Student: The target is SixA, a phosphohistidine phosphatase from Pseudomonas. The site spans helices, loops and a bit of strand, mixing hydrophobic and charged side chains.

The target sequence is: MRLWLLRHGQAGPYVHTGDHLRELTERGRQEALHAAGHLLGEELDAILVSPYVRAQQTADLVHGALGRAAALITLDGITPDDDPREALRVLAERRERNLLVVSHQPLLGALAGLLVHGHLQQPVVFNTATLALLEGEMPLAGLMDLRALHHPPSH

The starting binder, a nanobody numbered sequentially along its chain, is: EVQLVESGGGLVQPGGSLTLSCAASGFTSSLHIMAWYRQAPGKKRELVAGIDSDGIIGYMDSVKGRFTISRDNAKNSVYLQMNSLRAEDTAVYYCATGLWIGGIKEKVWGQGTLVTVSS

Modelled complex:
């Protein structure tokens, strides 16, 4: 199994309607497209994405850049403050062999650390639009290996 | 030093059942992941089922619904209940766990237990 974890691109400041509605900046859009470059040539089976607008926008840009072949599926339970162990339970039920998850910190760092180390004490650092590749036979705690970590370029 | 000892293998007829056990010893902390692998004659070793310290479980598709993995953290043991056995389930079954040694992730294996499904 190949599991790609992508943090949404840079988002703008708080809006009156709430954090879940914050949108990508222009830089955030460019970061998302740059991250998609590392996914060129991948045959993704699905893209799982948080319902938050900035994650949705990130996933849509990546999906478009890859030719829209993968299923694009909104997944509850991968928002910033969701439990990484419950997110792991959901992933353990998936059957896709090449999967992208578009989500947020602190969830993604905790989830990646859990999959690689088997515990929550060493989270992986995700900047906006950081893309990680994990490989293993199943997405279970401590059963996956971190193969790549692509941070976006700095200005 | 961590050691894993499998037991419960044997000869069984198709449609029959077996329970495999794996006991872990020689460590100072809880094991994070415990898993069953199998290797049939002439085939690569493959993951059958895994269970983590929080009880999250995964199965390979060919055994889902027939096999049940469980663990007893107090006994540092993992079990594989195998039901509706088929000839293709014939293999040596191995228990495994992951350890961090000197910052390197290393897998520890048991000796294996043979399961034969035959009329």
């Amino acid at each position: 199994m190949r599991l790609w974890l992508l943090r949404h691109g840079q988002a703008g400041p708080y809006v009156h309607t709430g954090d879940h509605l914050r949108e990508l900046t222009e830089r955030g859009r460019q970061e998302a497209l740059h991250a998609a470059g590392h996914l060129l040539g991948e045959e993704l089976d699905a893209i799982l994405v948080s319902p938050y607008v900035r994650a949705q926008q990130t996933a849509d840009l990546v999906h478009g850049a890859l030719g829209r072949a993968a299923a694009l599926i909104t997944l509850d339970g991968i928002t910033p403050d969701d439990d990484p162990r419950e997110a792991l339970r959901v992933l353990a039920e998936r059957r896709e062999r090449n999967l992208l998850v578009v989500s947020h910190q602190p969830l993604l760092g905790a989830l990646a650390g859990l999959l690689v180390h088997g515990h929550l004490q060493q989270p992986v650092v995700f900047n906006t639009a950081t893309l990680a590749l994990l490989e293993g036979e199943m997405p279970l705690a401590g059963l996956m290996d971190l193969r790549a970590l692509h941070h976006p370029p700095s200005h | 030093e961590v050691q894993l000892v499998e037991s419960g293998g044997g000869l069984v007829q198709p449609g029959g059942s077996l329970t495999l056990s794996c006991a872990a010893s020689g460590f100072t902390s809880s094991l994070h992941i415990m898993a069953w692998y199998r290797q049939a004659p002439g085939k690569k070793r493959e993951l059958v089922a895994g269970i983590d310290s929080d009880g999250i479980i995964g199965y390979m598709d060919s055994v889902k619904g027939r096999f049940t993995i469980s663990r007893d953290n107090a006994k540092n043991s993992v079990y594989l209940q195998m039901n509706s056995l088929r000839a293709e389930d014939t293999a040596v079954y191995y228990c495994a766990t992951g350890l961090w040694i000197g910052g390197i992730k290393e897998k520890v294996w048991g000796q294996g237990t043979l399961v034969t499904v035959s009329s």

Tutor: All the structures and binding effects we discuss are computed predictions, not measurements.

Student: Binder D52 in CDR2 rests against target A141, and binder W100 in CDR3 against target H117. Would D52I with W100N tighten or loosen the grip?

Tutor: Loosen it greatly, the predictions say. No reliable binding pose emerges, so the contacts offer no explanation, and neither mutation can be singled out.

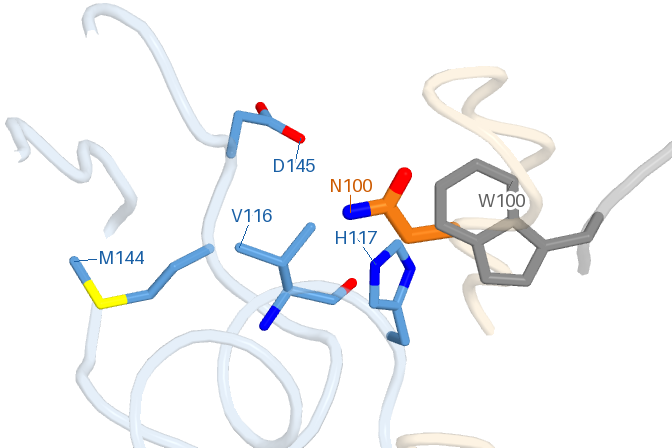
W100N on the earlier design's pose, with the old side chain gray, the new one orange, and target V116, H117, M144 and D145 blue. Only one of the repeated predictions is pictured each time, with dashes for its possible hydrogen bonds; a bond that most other predictions lack is treated as absent in the text.

Student: Does W100L alone, replacing that ring beside target H117, lose or gain affinity?

Tutor: Neither, as modelled, so the start remains our baseline. Leucine only grazes target H117 and H119, suggesting that the ring's packing adds little.

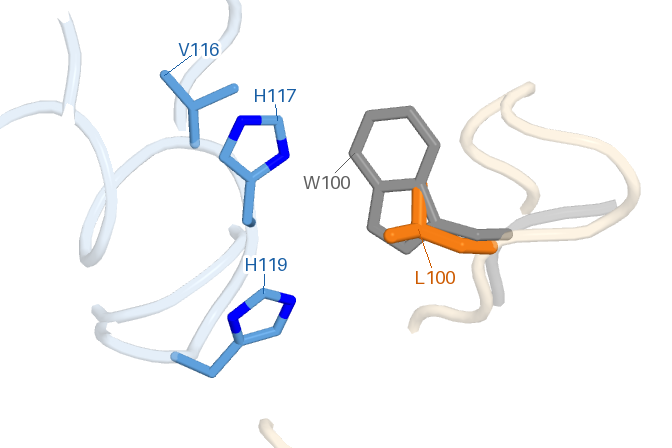
W100L with target V116, H117 and H119.

Student: Binder I56 in CDR2 lies against target L88 and R89. Does I56L make a weaker binder?

Tutor: Not weaker, just about equivalent in prediction, and it isn't kept. Leucine also reaches target A92 and L140, and binder W100 gains a hydrogen bond to target H117, without evident benefit.

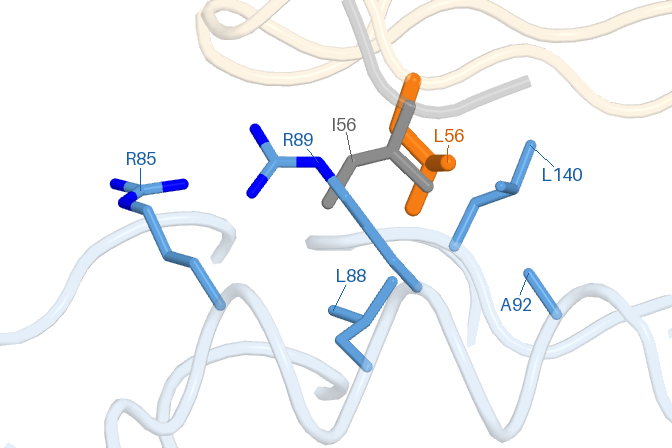
I56L with target R85, L88, R89, A92 and L140.

Student: Binder G98 in CDR3 has no steady target contact. Gain, loss or no change from G98V?

Tutor: A large predicted gain, making this the baseline. Valine only brushes target G142 and L143, while binder H32 loses its packing against target H119. Contacts explain little here; perhaps valine stiffens the loop or fills a small gap.

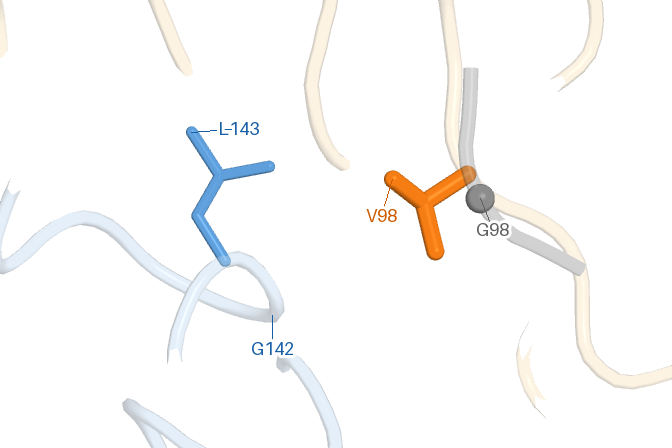
G98V with target G142 and L143.

Student: Binder I56 now touches target R85, L88 and R89. What does I56V do to affinity?

Tutor: Reduces it, by prediction. Valine keeps L88 and R89 but loses R85, and binder D61 loses packing against target R95. The shorter side chain probably covers the helix less well.

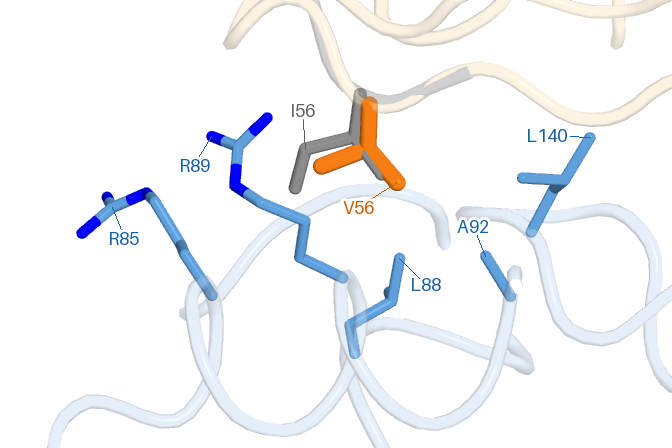
I56V with target R85, L88, R89, A92 and L140.

Student: Binder G58 in CDR2 skims target A92, M138 and L140, while binder W100 meets target H117. Would G58M with W100I tighten or loosen the grip?

Tutor: Loosen it sharply, as computed. Methionine presses against those three residues and target P139, isoleucine retains H117, and binder Y37 and V98 add contacts. Crowding at 58 is plausible, though this pair doesn't isolate it.

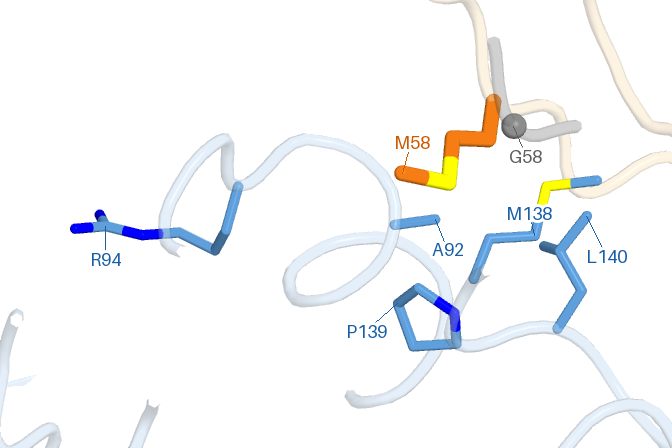
G58M with target A92, R94, M138, P139 and L140.

Student: Does D52T, at the binder position touching target A141, lose or gain affinity against the baseline?

Tutor: It loses a great deal of predicted affinity. Threonine still meets A141, but despite new contacts elsewhere, binder I33, D54 and I56 lose packing against target L140, R85 and R89, respectively. Aspartate may help seat CDR2.

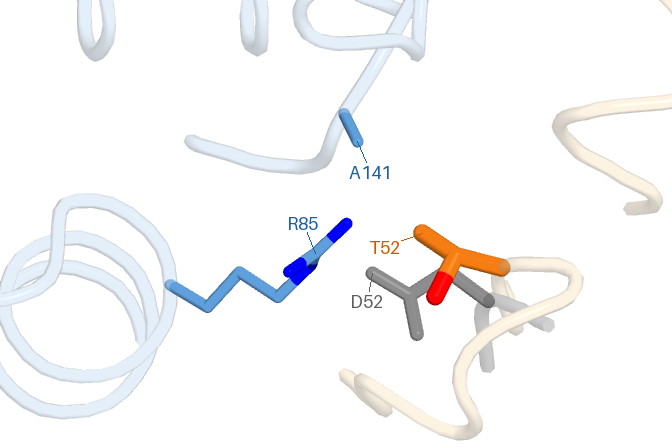
D52T with target R85 and A141.

Student: In CDR2, binder G50 lightly touches target L140, and binder Y59 grazes target M138. Does G50L with Y59F weaken binding?

Tutor: Yes, it is predicted to be far weaker, with no dependable pose. Leucine may not fit where glycine does, but the loss of tyrosine's hydroxyl could also matter.

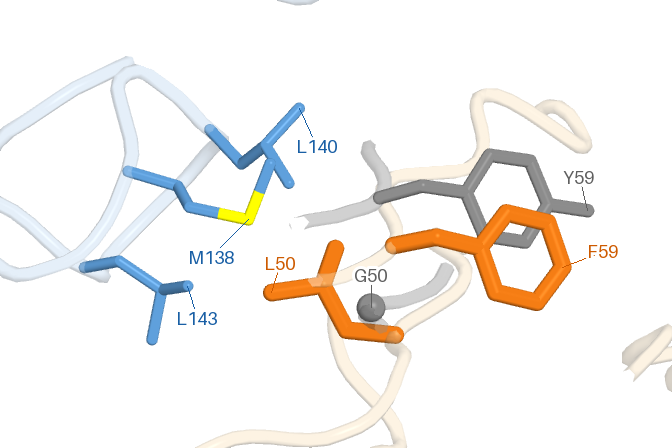
G50L and Y59F with target M138, L140 and L143.

Student: Gain, loss or no change from G58Y alone, where glycine skims target A92, M138 and L140?

Tutor: A large computed loss. Tyrosine lies against all three and target R95, so more contact needn't mean better binding. Glycine probably lets this surface approach closely.

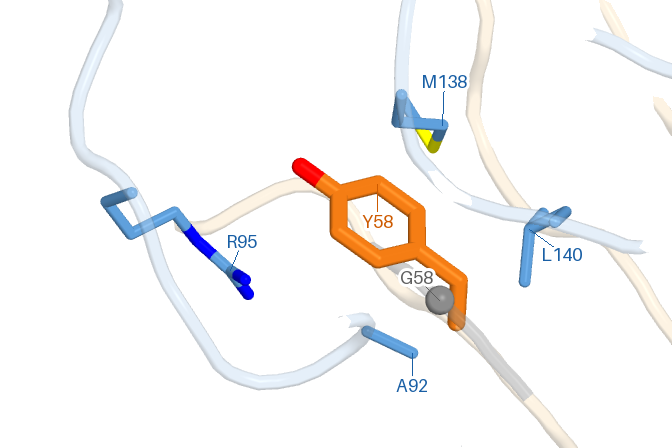
G58Y with target A92, R95, M138 and L140.

Student: Binder D54 in CDR2 forms a salt bridge with target R85. What does D54L do to affinity, together with G58F at that same glycine?

Tutor: Reduces it, in the model. Leucine touches target R85 and L114 without the bridge, and phenylalanine meets target R95, M138 and L140. Binder D52 and S53 gain hydrogen bonds to the target backbone, but bulk at 58 may outweigh them.

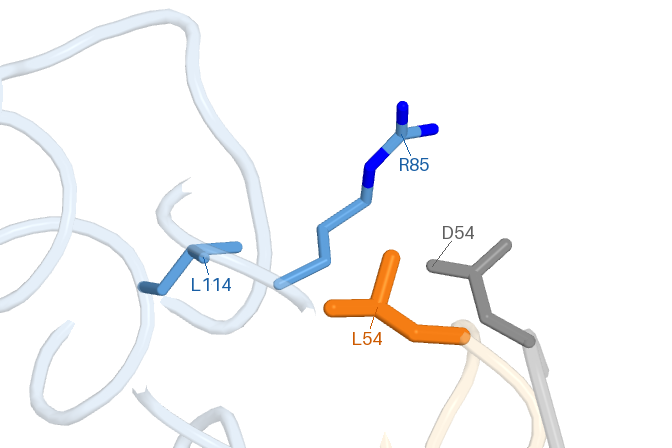
D54L with target R85 and L114.

Student: Binder K105 in CDR3 hydrogen-bonds to the backbone of target V116, G142 and M144, and pairs with target D145. Would K105M, plus W100M beside target H117, tighten or loosen the grip?

Tutor: Loosen it severely in prediction, leaving no credible pose. Methionine lacks the charged amino group behind those bonds. Since W100L is tolerated, I suspect K105M, though it isn't tested alone.

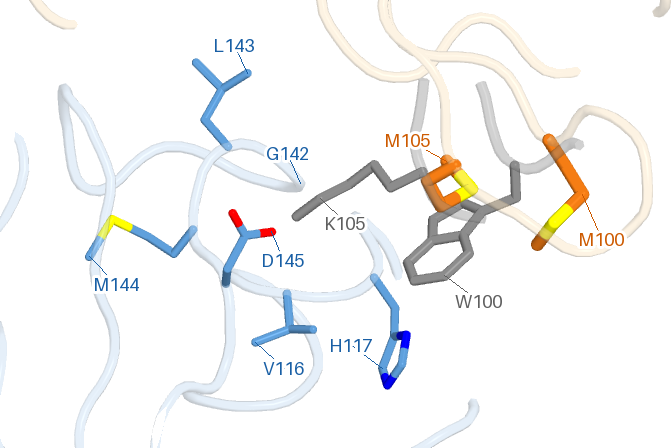
K105M and W100M on the earlier design's pose, with target V116, H117, G142, M144 and D145.

Student: Binder I56 lies along the target helix bearing L88, and binder G58 grazes target A92, M138 and L140. Does I56L with G58P lose or gain affinity?

Tutor: It is expected to lose heavily, and its placement is uncertain. Given that I56L alone is neutral earlier, proline may be distorting the backbone.

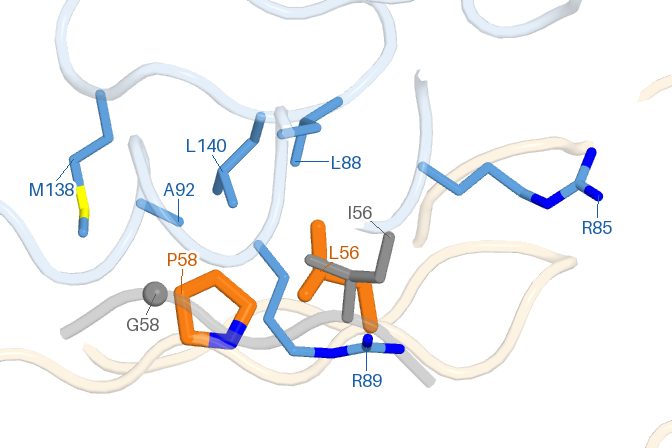
I56L and G58P with target L88, R89, A92, M138 and L140.

Student: Does G50F, at the glycine brushing target L140, make a weaker binder?

Tutor: Yes, far weaker by prediction, with no convincing pose. Together with the G50L variant, this suggests there is little room at 50.

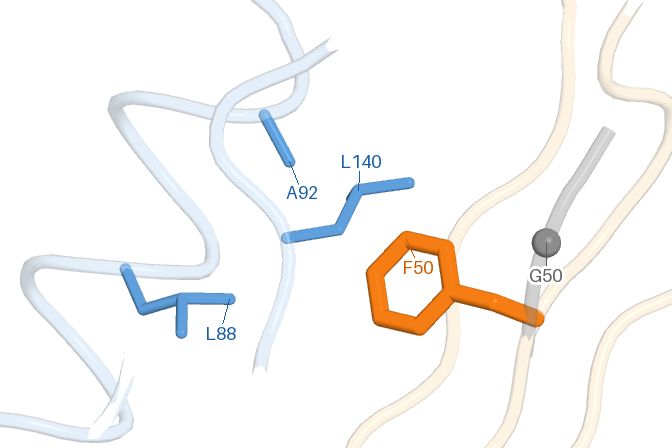
G50F with target L88, A92 and L140.

Student: Binder S29 in CDR1 makes no lasting target contact. Gain, loss or no change from S29F?

Tutor: A predicted gain, and S29F joins G98V in the baseline. Phenylalanine makes no lasting contact either, so the interface doesn't explain it.

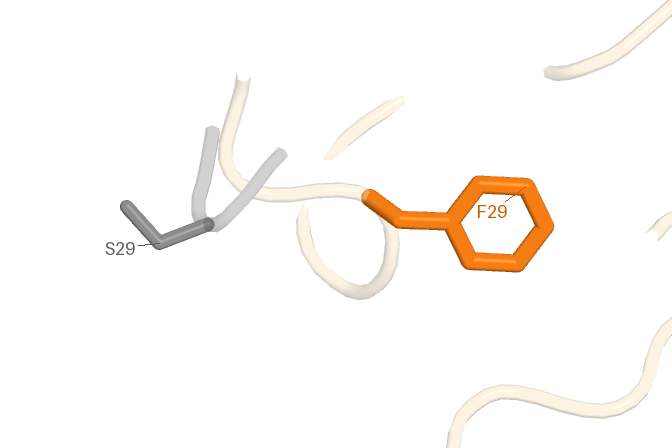
S29F with the old binder laid onto the new pose and no target residue near enough to draw.

Student: Binder D52 now both touches target A141 and hydrogen-bonds to its backbone. What does D52Y do to affinity?

Tutor: Reduces it greatly, as modelled. Tyrosine contacts target L114, G118 and A141, bonding to the backbone of G118 instead. Other hydrogen bonds appear, but binder K107 loses its salt bridge to target E137. As with threonine, the binder may sit less well.

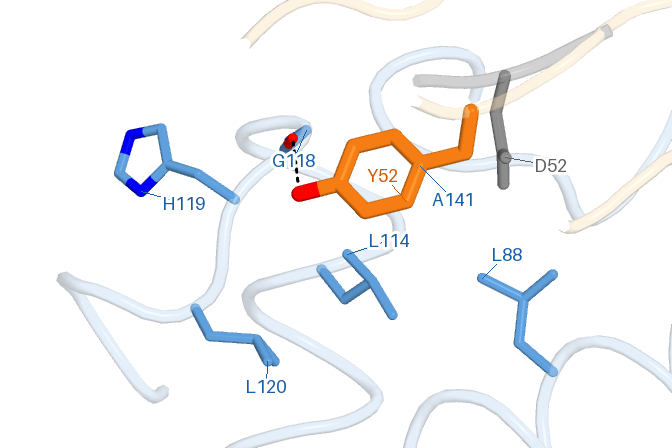
D52Y with target L114, G118, H119 and A141.

Student: Binder D54 pairs with target R85, and binder I56 touches target L88 and R89. Would D54G with I56L tighten or loosen the grip?

Tutor: Tighten it, the predictions say, and both are kept. Glycine gives up the salt bridge and scarcely reaches R85, leucine adds target A92 and L140, and binder S53 gains a hydrogen bond to the backbone of target G118. Glycine may let the loop settle, but it is never tried alone, so the credit goes to the pair.

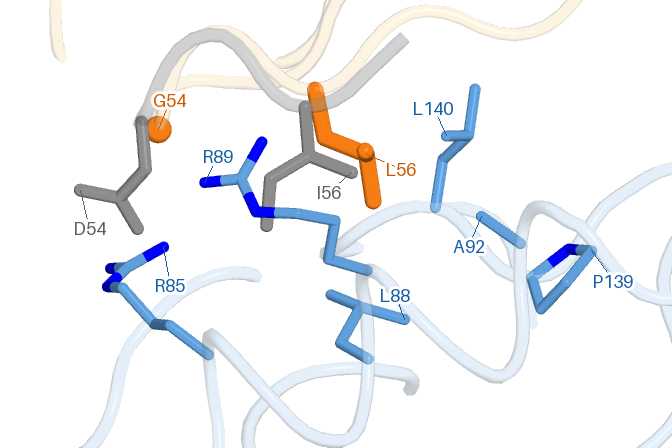
I56L and D54G with target R85, L88, R89, A92 and L140.

Student: Which design comes out best overall?

Tutor: The one carrying S29F, D54G, I56L and G98V, which has a confidently modelled interface and is predicted to bind far better than the start: EVQLVESGGGLVQPGGSLTLSCAASGFTFSLHIMAWYRQAPGKKRELVAGIDSGGLIGYMDSVKGRFTISRDNAKNSVYLQMNSLRAEDTAVYYCATVLWIGGIKEKVWGQGTLVTVSS

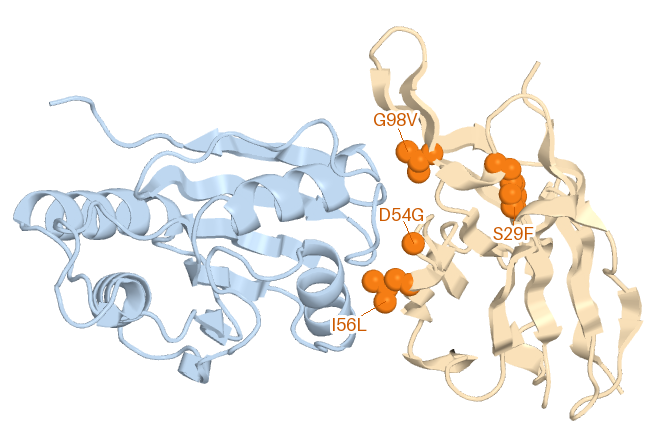
The final complex, with the target pale blue, the binder pale orange and side chains differing from the start as orange spheres.

Student: What does this target want from a binder?

Tutor: The predictions favor hydrophobic side chains against target L88, A92, M138, L140 and L143, supplied by binder I33, L47 and L56. Around these, binder D52 and S53 hydrogen-bond to the target backbone, binder D61 pairs with target R95, and binder Y37 and K107 engage target E137. Binder K105 appears to be an anchor, meeting both backbone and D145 on the target.

On the binder, they also favor valine at 98, phenylalanine at 29, and glycine at 54 alongside leucine at 56, while 100 accepts tryptophan or leucine. They argue against replacing D52, shortening 56 to valine, enlarging G50 or G58, and probably removing the charge at 105.